The binder covered a pocket on a bacterial peptidyl-prolyl cis-trans isomerase, lined by phenylalanine, methionine and histidine side chains, together with a neighbouring helical turn that carries a tryptophan. Polar and charged residues bordered this largely nonpolar surface.

Target sequence: MPKQAILHTNRGAITVDLFPDHAPETVANFTGLATGEKSYDDGRGRSGPFYDGLVFHRIIDGFMIQGGCPTGTGTGGPGYTFKDEPHPELTFDKPYLLAMANAGPGTNGSQFFITVGKTPWLNFKHTIFGEVADQAGREIVDAIGKAPTGPGDRPLEDVVIERLEVVDN

Starting minibinder, 63 residues: MEEKLVFKDDPFGFKIYKLEDGEFKVVYGNGDNPEPFVLKLDDSMDESTREYFREILESFEKR

Predicted starting complex, target first:
Amino acid sequence: MPKQAILHTNRGAITVDLFPDHAPETVANFTGLATGEKSYDDGRGRSGPFYDGLVFHRIIDGFMIQGGCPTGTGTGGPGYTFKDEPHPELTFDKPYLLAMANAGPGTNGSQFFITVGKTPWLNFKHTIFGEVADQAGREIVDAIGKAPTGPGDRPLEDVVIERLEVVDN
Amino acid sequence: MEEKLVFKDDPFGFKIYKLEDGEFKVVYGNGDNPEPFVLKLDDSMDESTREYFREILESFEKR
């Protein structure tokens, strides 16, 4: 059964299809953090739904939009890391793929990105675990990707994931 | 002769260079990557593929 998530942002809702057959641990981590079912230590004393209220802190037009850092700085995570799950069938050969950010092999935590173009130099270096499900979401991702940014590629006005909803079935 | 660094992404560990002939090169790999990936826009690539990558890579040149 396909599994989906909806990122309800202050710029619109982005529905993504998840790939649990290709990246099972990554999808379980993402959805478990989203629902608050997975325990974490973000260094801030939070509990419950991990992604609610977090921002897309790093936006690079023509490349990707990145979020899921609990501190909004790009240096935070859930207090643990886990293995990469690359799959031969999944490459950065099209835009609007959902993938894990990392700091090298086996350093996946909570941060993720959605591509806005082809990025083949990232193949097999980042776990692809989903894709934007429909045209409405792709348009919202494109609009976020064009948001004005300042130093560190940070949006001048916050782009907020107000709620990240997991949809079973 | 000289390669001009036009963009780097330290979190993802890649750099984009503009070459003397106006083409581009992407180098992916921090010092921890035992097999660095190099994408060079040259004759090994068909022209339509080179044009596509050139357009993307040129967008990084501004910032």

At the start, the binder's loop residue F12 occupied the pocket, its strands and helix gathered around target W121, and its D9 formed a salt bridge with target R58. All structures and effects on binding described here were computed, and none was measured.

## Variant 1: Y28->L/L57->E

Binder Y28, in the third strand, lay against target W121, L122 and K125 and hydrogen-bonded to H126, while L57 in the binder's helix touched W121. The double substitution seemed to hurt predicted binding, and no reliable pose emerged. Losing an aromatic contact or placing a charge beside the tryptophan could each have been responsible.

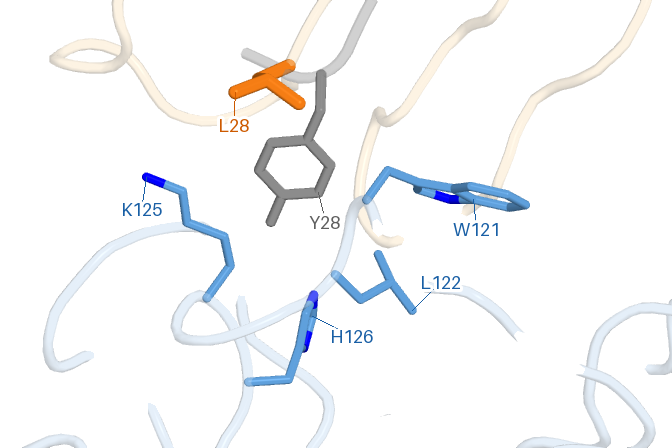
Y28->L laid onto the earlier pose near target W121, L122, K125 and H126, with the old side chain gray, the new one orange and target residues blue. Each close-up shows one of several predicted models, with close polar atoms joined by dashes; the text counts only contacts that most of the models share.

## Variant 2: P11->L

Binder P11, in the pocket loop, rested against target R58. Predicted binding under P11->L was impaired, and the binder's placement became uncertain. Leucine may have been a poor match for this polar edge of the pocket.

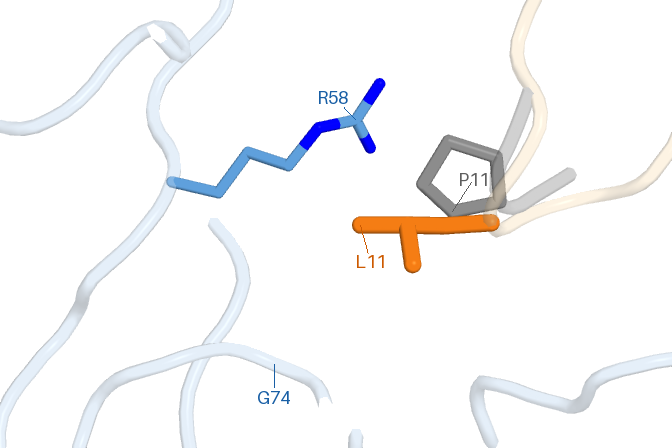
P11->L with target R58 and G74.

## Variant 3: F53->I

F53, in the binder's helix, contacted target P120. There was reason to expect that F53->I made binding stronger, and the variant became the current lead.

Isoleucine kept the P120 contact. Elsewhere, binder F7 reached target F63, I16 reached target W121, and Y28 hydrogen-bonded to the W121 backbone, while binder F60 left target I60. The smaller side chain may have let the surrounding interface settle more closely.

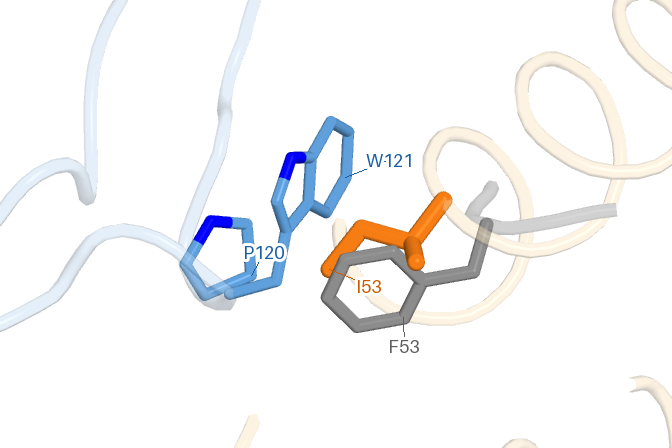
F53->I with target P120 and W121.

## Variant 4: F12->L

Binder F12 sat among target F63, Q66, A101, F113 and H126. Relative to the current lead, F12->L was predicted to give a much poorer binder. No dependable pose was found, but leucine alone may have been unable to replace the ring's broad packing surface.

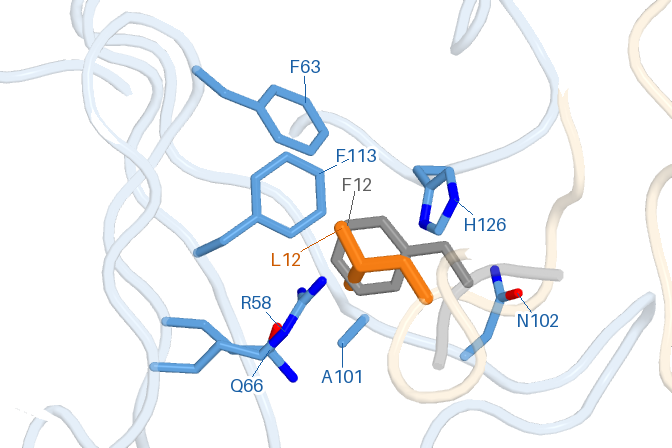
F12->L with target F63, Q66, A101, F113 and H126.

## Variant 5: Y52->F

Y52, in the binder's helix, lay against target G117 and K118. The Y52->F change, which removed only a hydroxyl, seemed to hurt modelled binding greatly. Phenylalanine touched the same residues, so the contacts did not explain the loss.

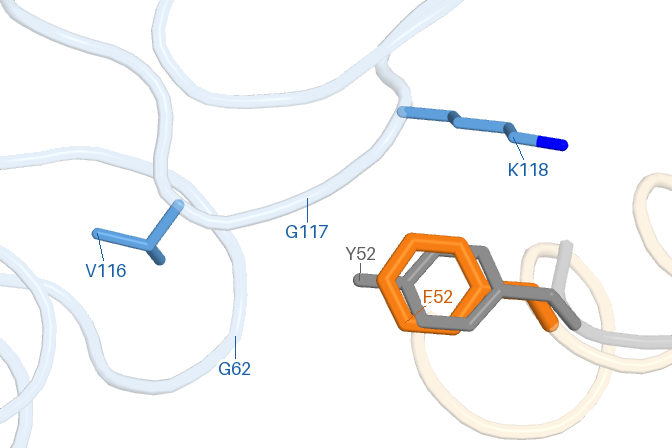
Y52->F with target G62, V116, G117 and K118.

## Variant 6: V26->L

Binder V26, in the third strand, touched target W121. V26->L was expected to make binding much weaker, and the complex could not be modelled with confidence. The longer leucine may have crowded the tryptophan, and it is also less suited to strands than the beta-branched valine.

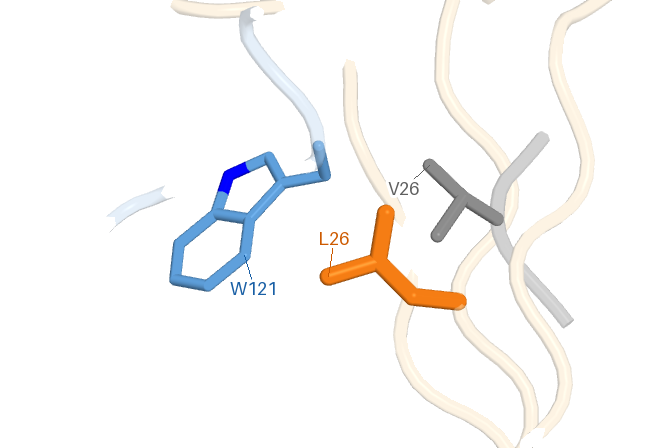
V26->L with target W121.

## Variant 7: F37->W/F60->Y

Binder F37, in the fourth strand, only grazed target W121, whereas binder F60, in the helix, contacted target G62, F63 and W121. Computed binding under F37->W/F60->Y was severely impaired, with no trustworthy pose. Both substitutions added bulk and a polar group near a hydrophobic patch, and either might have disrupted it.

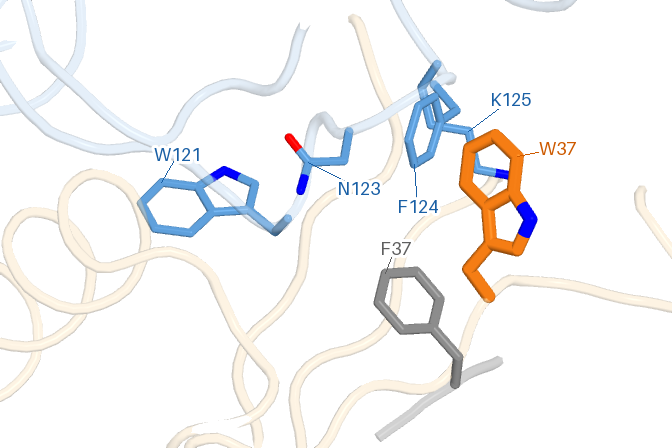
F37->W laid onto the earlier pose near target W121, N123, F124 and K125.

## Variant 8: S59->K

S59, in the binder's helix, had no stable contact with the target. S59->K was predicted to give a better binder, and it joined F53->I in the current lead.

The lysine formed a salt bridge with target D61, and binder Y52 gained a hydrogen bond to the backbone of target G62. A long, positive side chain probably suited this position because it could reach an acidic residue too distant for serine.

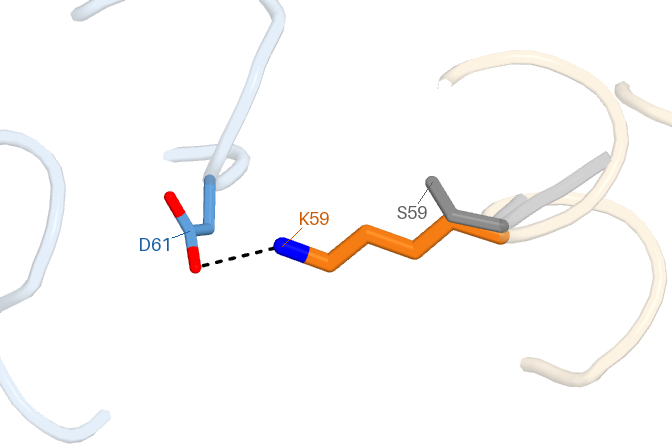
S59->K with target D61.

## Variant 9: F12->L

F12->L was tried in the lead containing K59, where binder F12 still touched target F63, Q66, A101, F113 and H126. The change seemed to hurt predicted binding greatly.

Leucine lost Q66 but gained target M64 and a backbone hydrogen bond to H126. Binder Y28 exchanged its hydrogen bond to the target W121 backbone for bonds to N102 and the K125 backbone. Binder I56 reached W121, while F7 and L39 lost target F63 and P120, respectively. These gains apparently did not offset the losses.

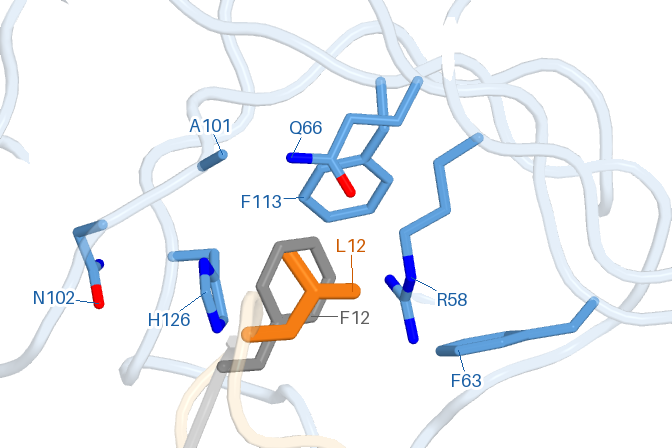
F12->L with target R58, F63, Q66, F113 and H126.

## Variant 10: T49->M

T49, in the binder's helix, both touched and hydrogen-bonded to target K118. Modelled binding under T49->M was strongly impaired, and the pose was unresolved. Methionine lacks the hydroxyl and is longer, so it probably fitted this polar contact badly.

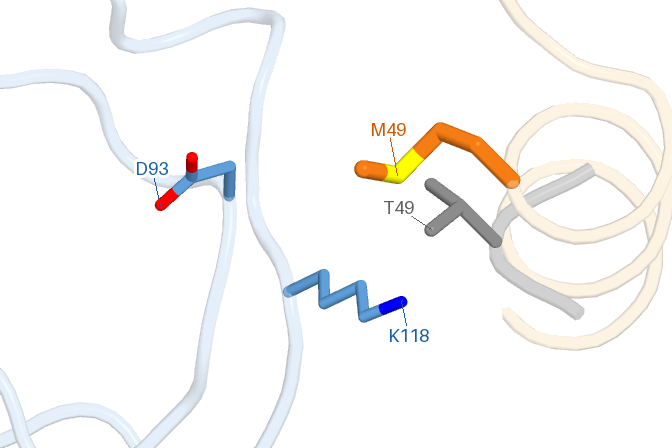
T49->M with target D93 and K118.

## Variant 11: I53->F

Binder I53, resting on target P120, was returned to phenylalanine. There was reason to expect much weaker binding. The ring contacted target K118 as well as P120, but binder E35 lost its salt bridge with target K125. Extra bulk here may have shifted the binder at the expense of contacts elsewhere.

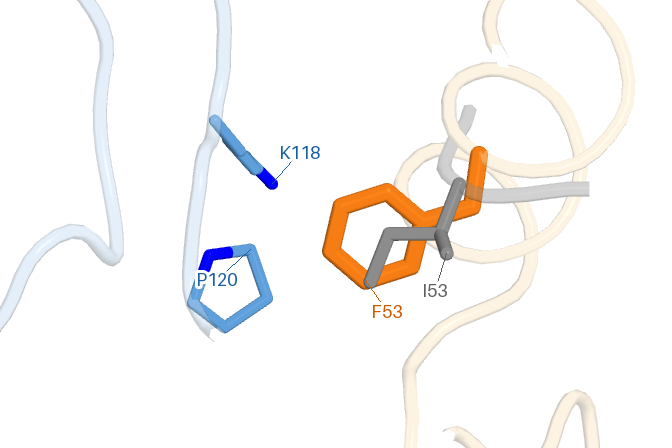
I53->F with target K118 and P120.

## Variant 12: E51->K

E51, in the binder's helix, made no lasting target contact. Relative to the current lead, E51->K gave a roughly equivalent binder in the prediction and was not retained. Lysine also stayed clear of the target, which probably explained why reversing the charge mattered so little.

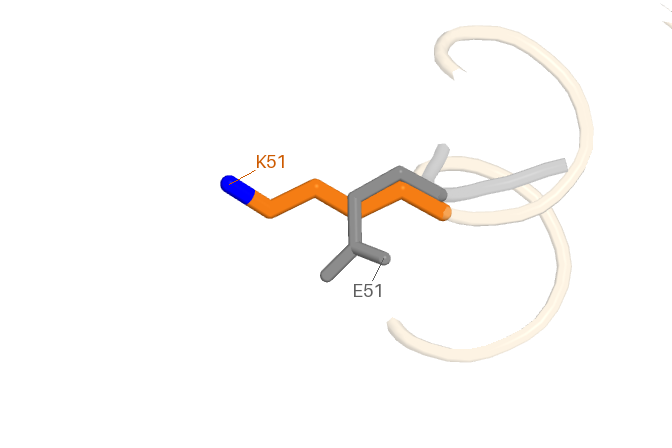
E51->K, with no target residue close enough to be drawn.

## Variant 13: F12->L/Y52->F

Binder F12 filled the pocket, while Y52 lay against target G117 and K118 and hydrogen-bonded to the G62 backbone. The combined change seemed to hurt computed binding greatly.

L12 again traded target Q66 for M64 and a backbone hydrogen bond to H126. F52 lost its hydrogen bond and moved to target F63 and W121, which lost their contacts with binder F7 and I16. Each substitution had been unfavorable alone, and pairing them brought no rescue.

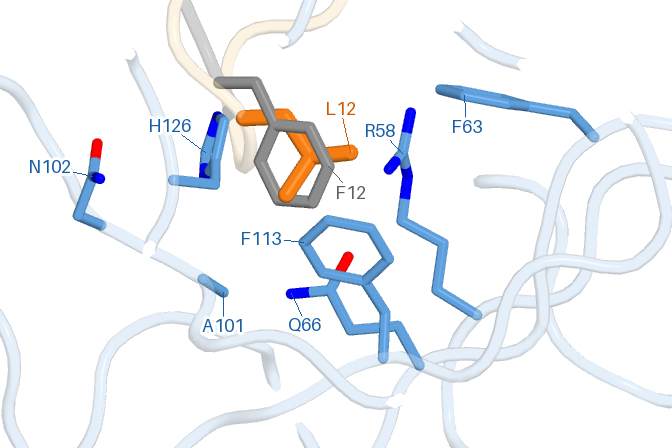
F12->L, from the double substitution, with target F63, Q66, F113 and H126.

## Variant 14: K59->A

Binder K59 formed the salt bridge with target D61. Predicted binding under K59->A was impaired. Alanine made no persistent target contact, supporting the inference that the charge pair contributed to this lead.

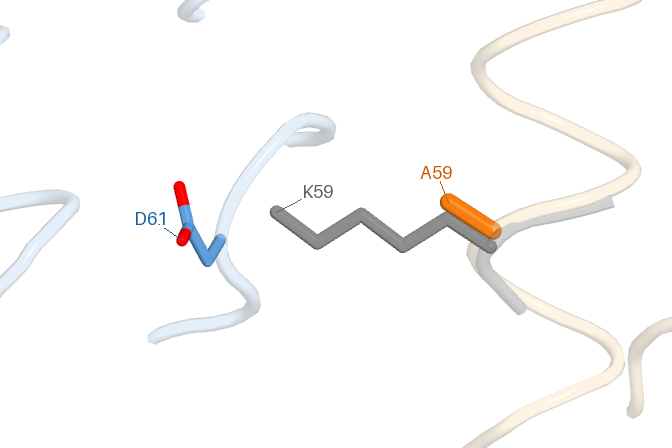
K59->A with target D61.

## Variant 15: F12->M

Binder F12, in contact with target F63, Q66, A101, F113 and H126, was replaced by methionine. The substitution was expected to make binding weaker. Methionine retained only F113 and H126, suggesting that its slender, flexible chain filled the pocket incompletely.

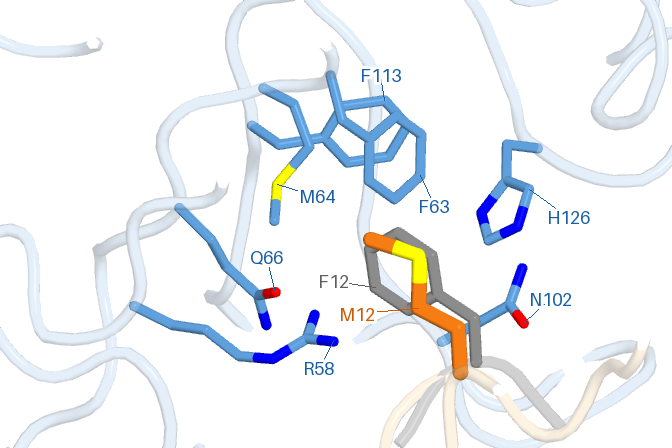
F12->M with target F63, M64, Q66, F113 and H126.

## Variant 16: P11->Q/F12->L

In the binder's loop, P11 touched target R58 and F12 occupied the pocket, where it contacted target Q66. P11->Q/F12->L was predicted to give a better binder and became the current lead.

Q11 kept the R58 contact and hydrogen-bonded to target H57 and Q66. L12 lay among target F63, M64, A101, F113 and H126, with a backbone hydrogen bond to H126. Binder Y28 gave up its bond to the target W121 backbone and gained bonds to N102 and the G104 backbone.

Only Q11 distinguished this design from variant 9, so glutamine accounted for the recovery when leucine was present. It may have done so by engaging Q66, which leucine left untouched. Its effect alongside F12 was not tested.

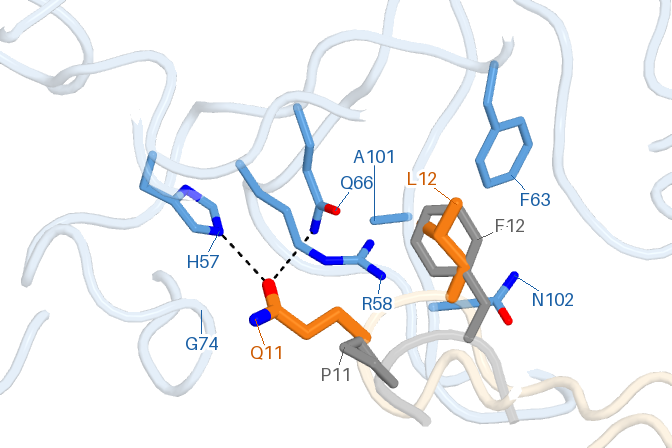
P11->Q/F12->L with target H57, R58, F63, Q66 and A101.

## Variant 17: E3->Q/I53->F

Binder E3, in a loop near the N-terminus, had no regular target contact, and I53 touched target P120. The E3->Q/I53->F change seemed to hurt predicted binding greatly.

Q3 likewise did not engage the target. Binder F53 and F37 both contacted target P120 and W121, but I16 lost W121, and binder Y28 and N30 lost hydrogen bonds to the backbones of target G104 and A103. Given variant 11, phenylalanine was the likelier cause, although E3->Q was not tested alone.

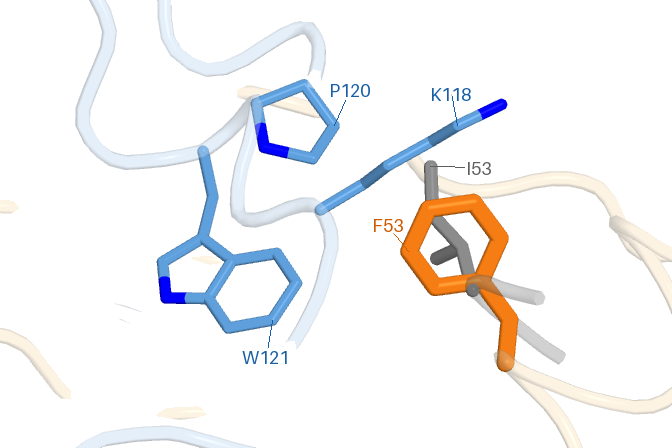
I53->F with target K118, P120 and W121.

## Variant 18: Y52->F

In the current lead, binder Y52 hydrogen-bonded to the backbone of target G62 and touched G117 and K118. Modelled binding under Y52->F was impaired. Phenylalanine kept the packing but lost the hydrogen bond. That loss was at most a partial explanation, since variant 5 had suffered without such a bond to lose.

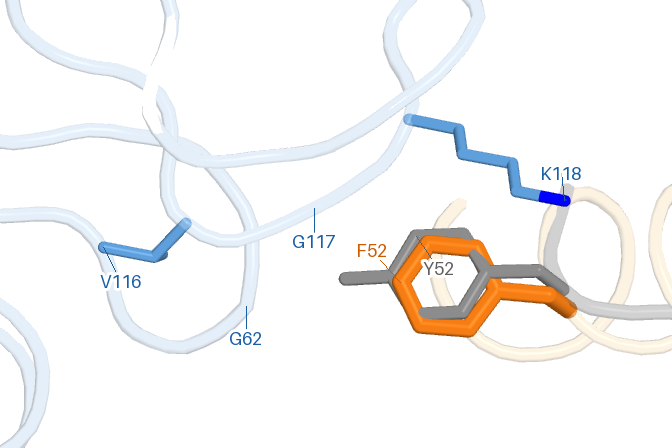
Y52->F beside target G62, V116, G117 and K118.

## The final design

Variant 16 was the best design overall, carrying P11->Q/F12->L/F53->I/S59->K. It was predicted to bind far better than the starting design, and its interface was modelled with confidence.

Final sequence: MEEKLVFKDDQLGFKIYKLEDGEFKVVYGNGDNPEPFVLKLDDSMDESTREYIREILEKFEKR

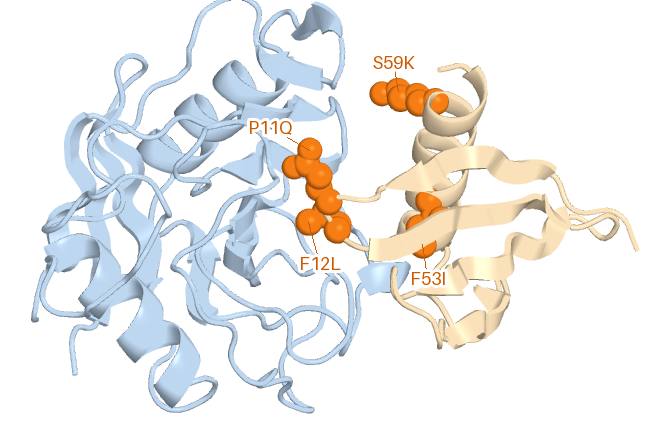
The final complex, with the target pale blue, the binder pale orange and side chains that differ from the start as orange spheres.

## What the predictions favored

At the pocket formed by target F63, M64, F113 and H126, the predictions favored a hydrophobic residue at binder position 12, chosen together with its neighbour. Beside P11, phenylalanine outperformed leucine and methionine, but the best pair was L12 with Q11, whose amide reached target H57 and Q66.

Around target P120 and W121, the favored surface was nonpolar and closely fitted, built from binder F14, I16, V26, L39, I53, I56 and F60. Polar contacts surrounded it: binder T49 with target K118, Y52 with G62, and Y28 and N30 with the loop from N102 to G104. Binder D9, E35 and R63 paired with target R58, K125 and D153. Lysine was preferred to serine or alanine at position 59, although its bridge to target D61 was not among the final model's contacts.

The predictions argued against greater bulk at binder positions 26 and 53, leucine at 11, methionine at 49 and removal of the Y52 hydroxyl. Y28->L/L57->E and F37->W/F60->Y were unfavorable as pairs, whereas position 51, outside the interface, tolerated a reversal of charge.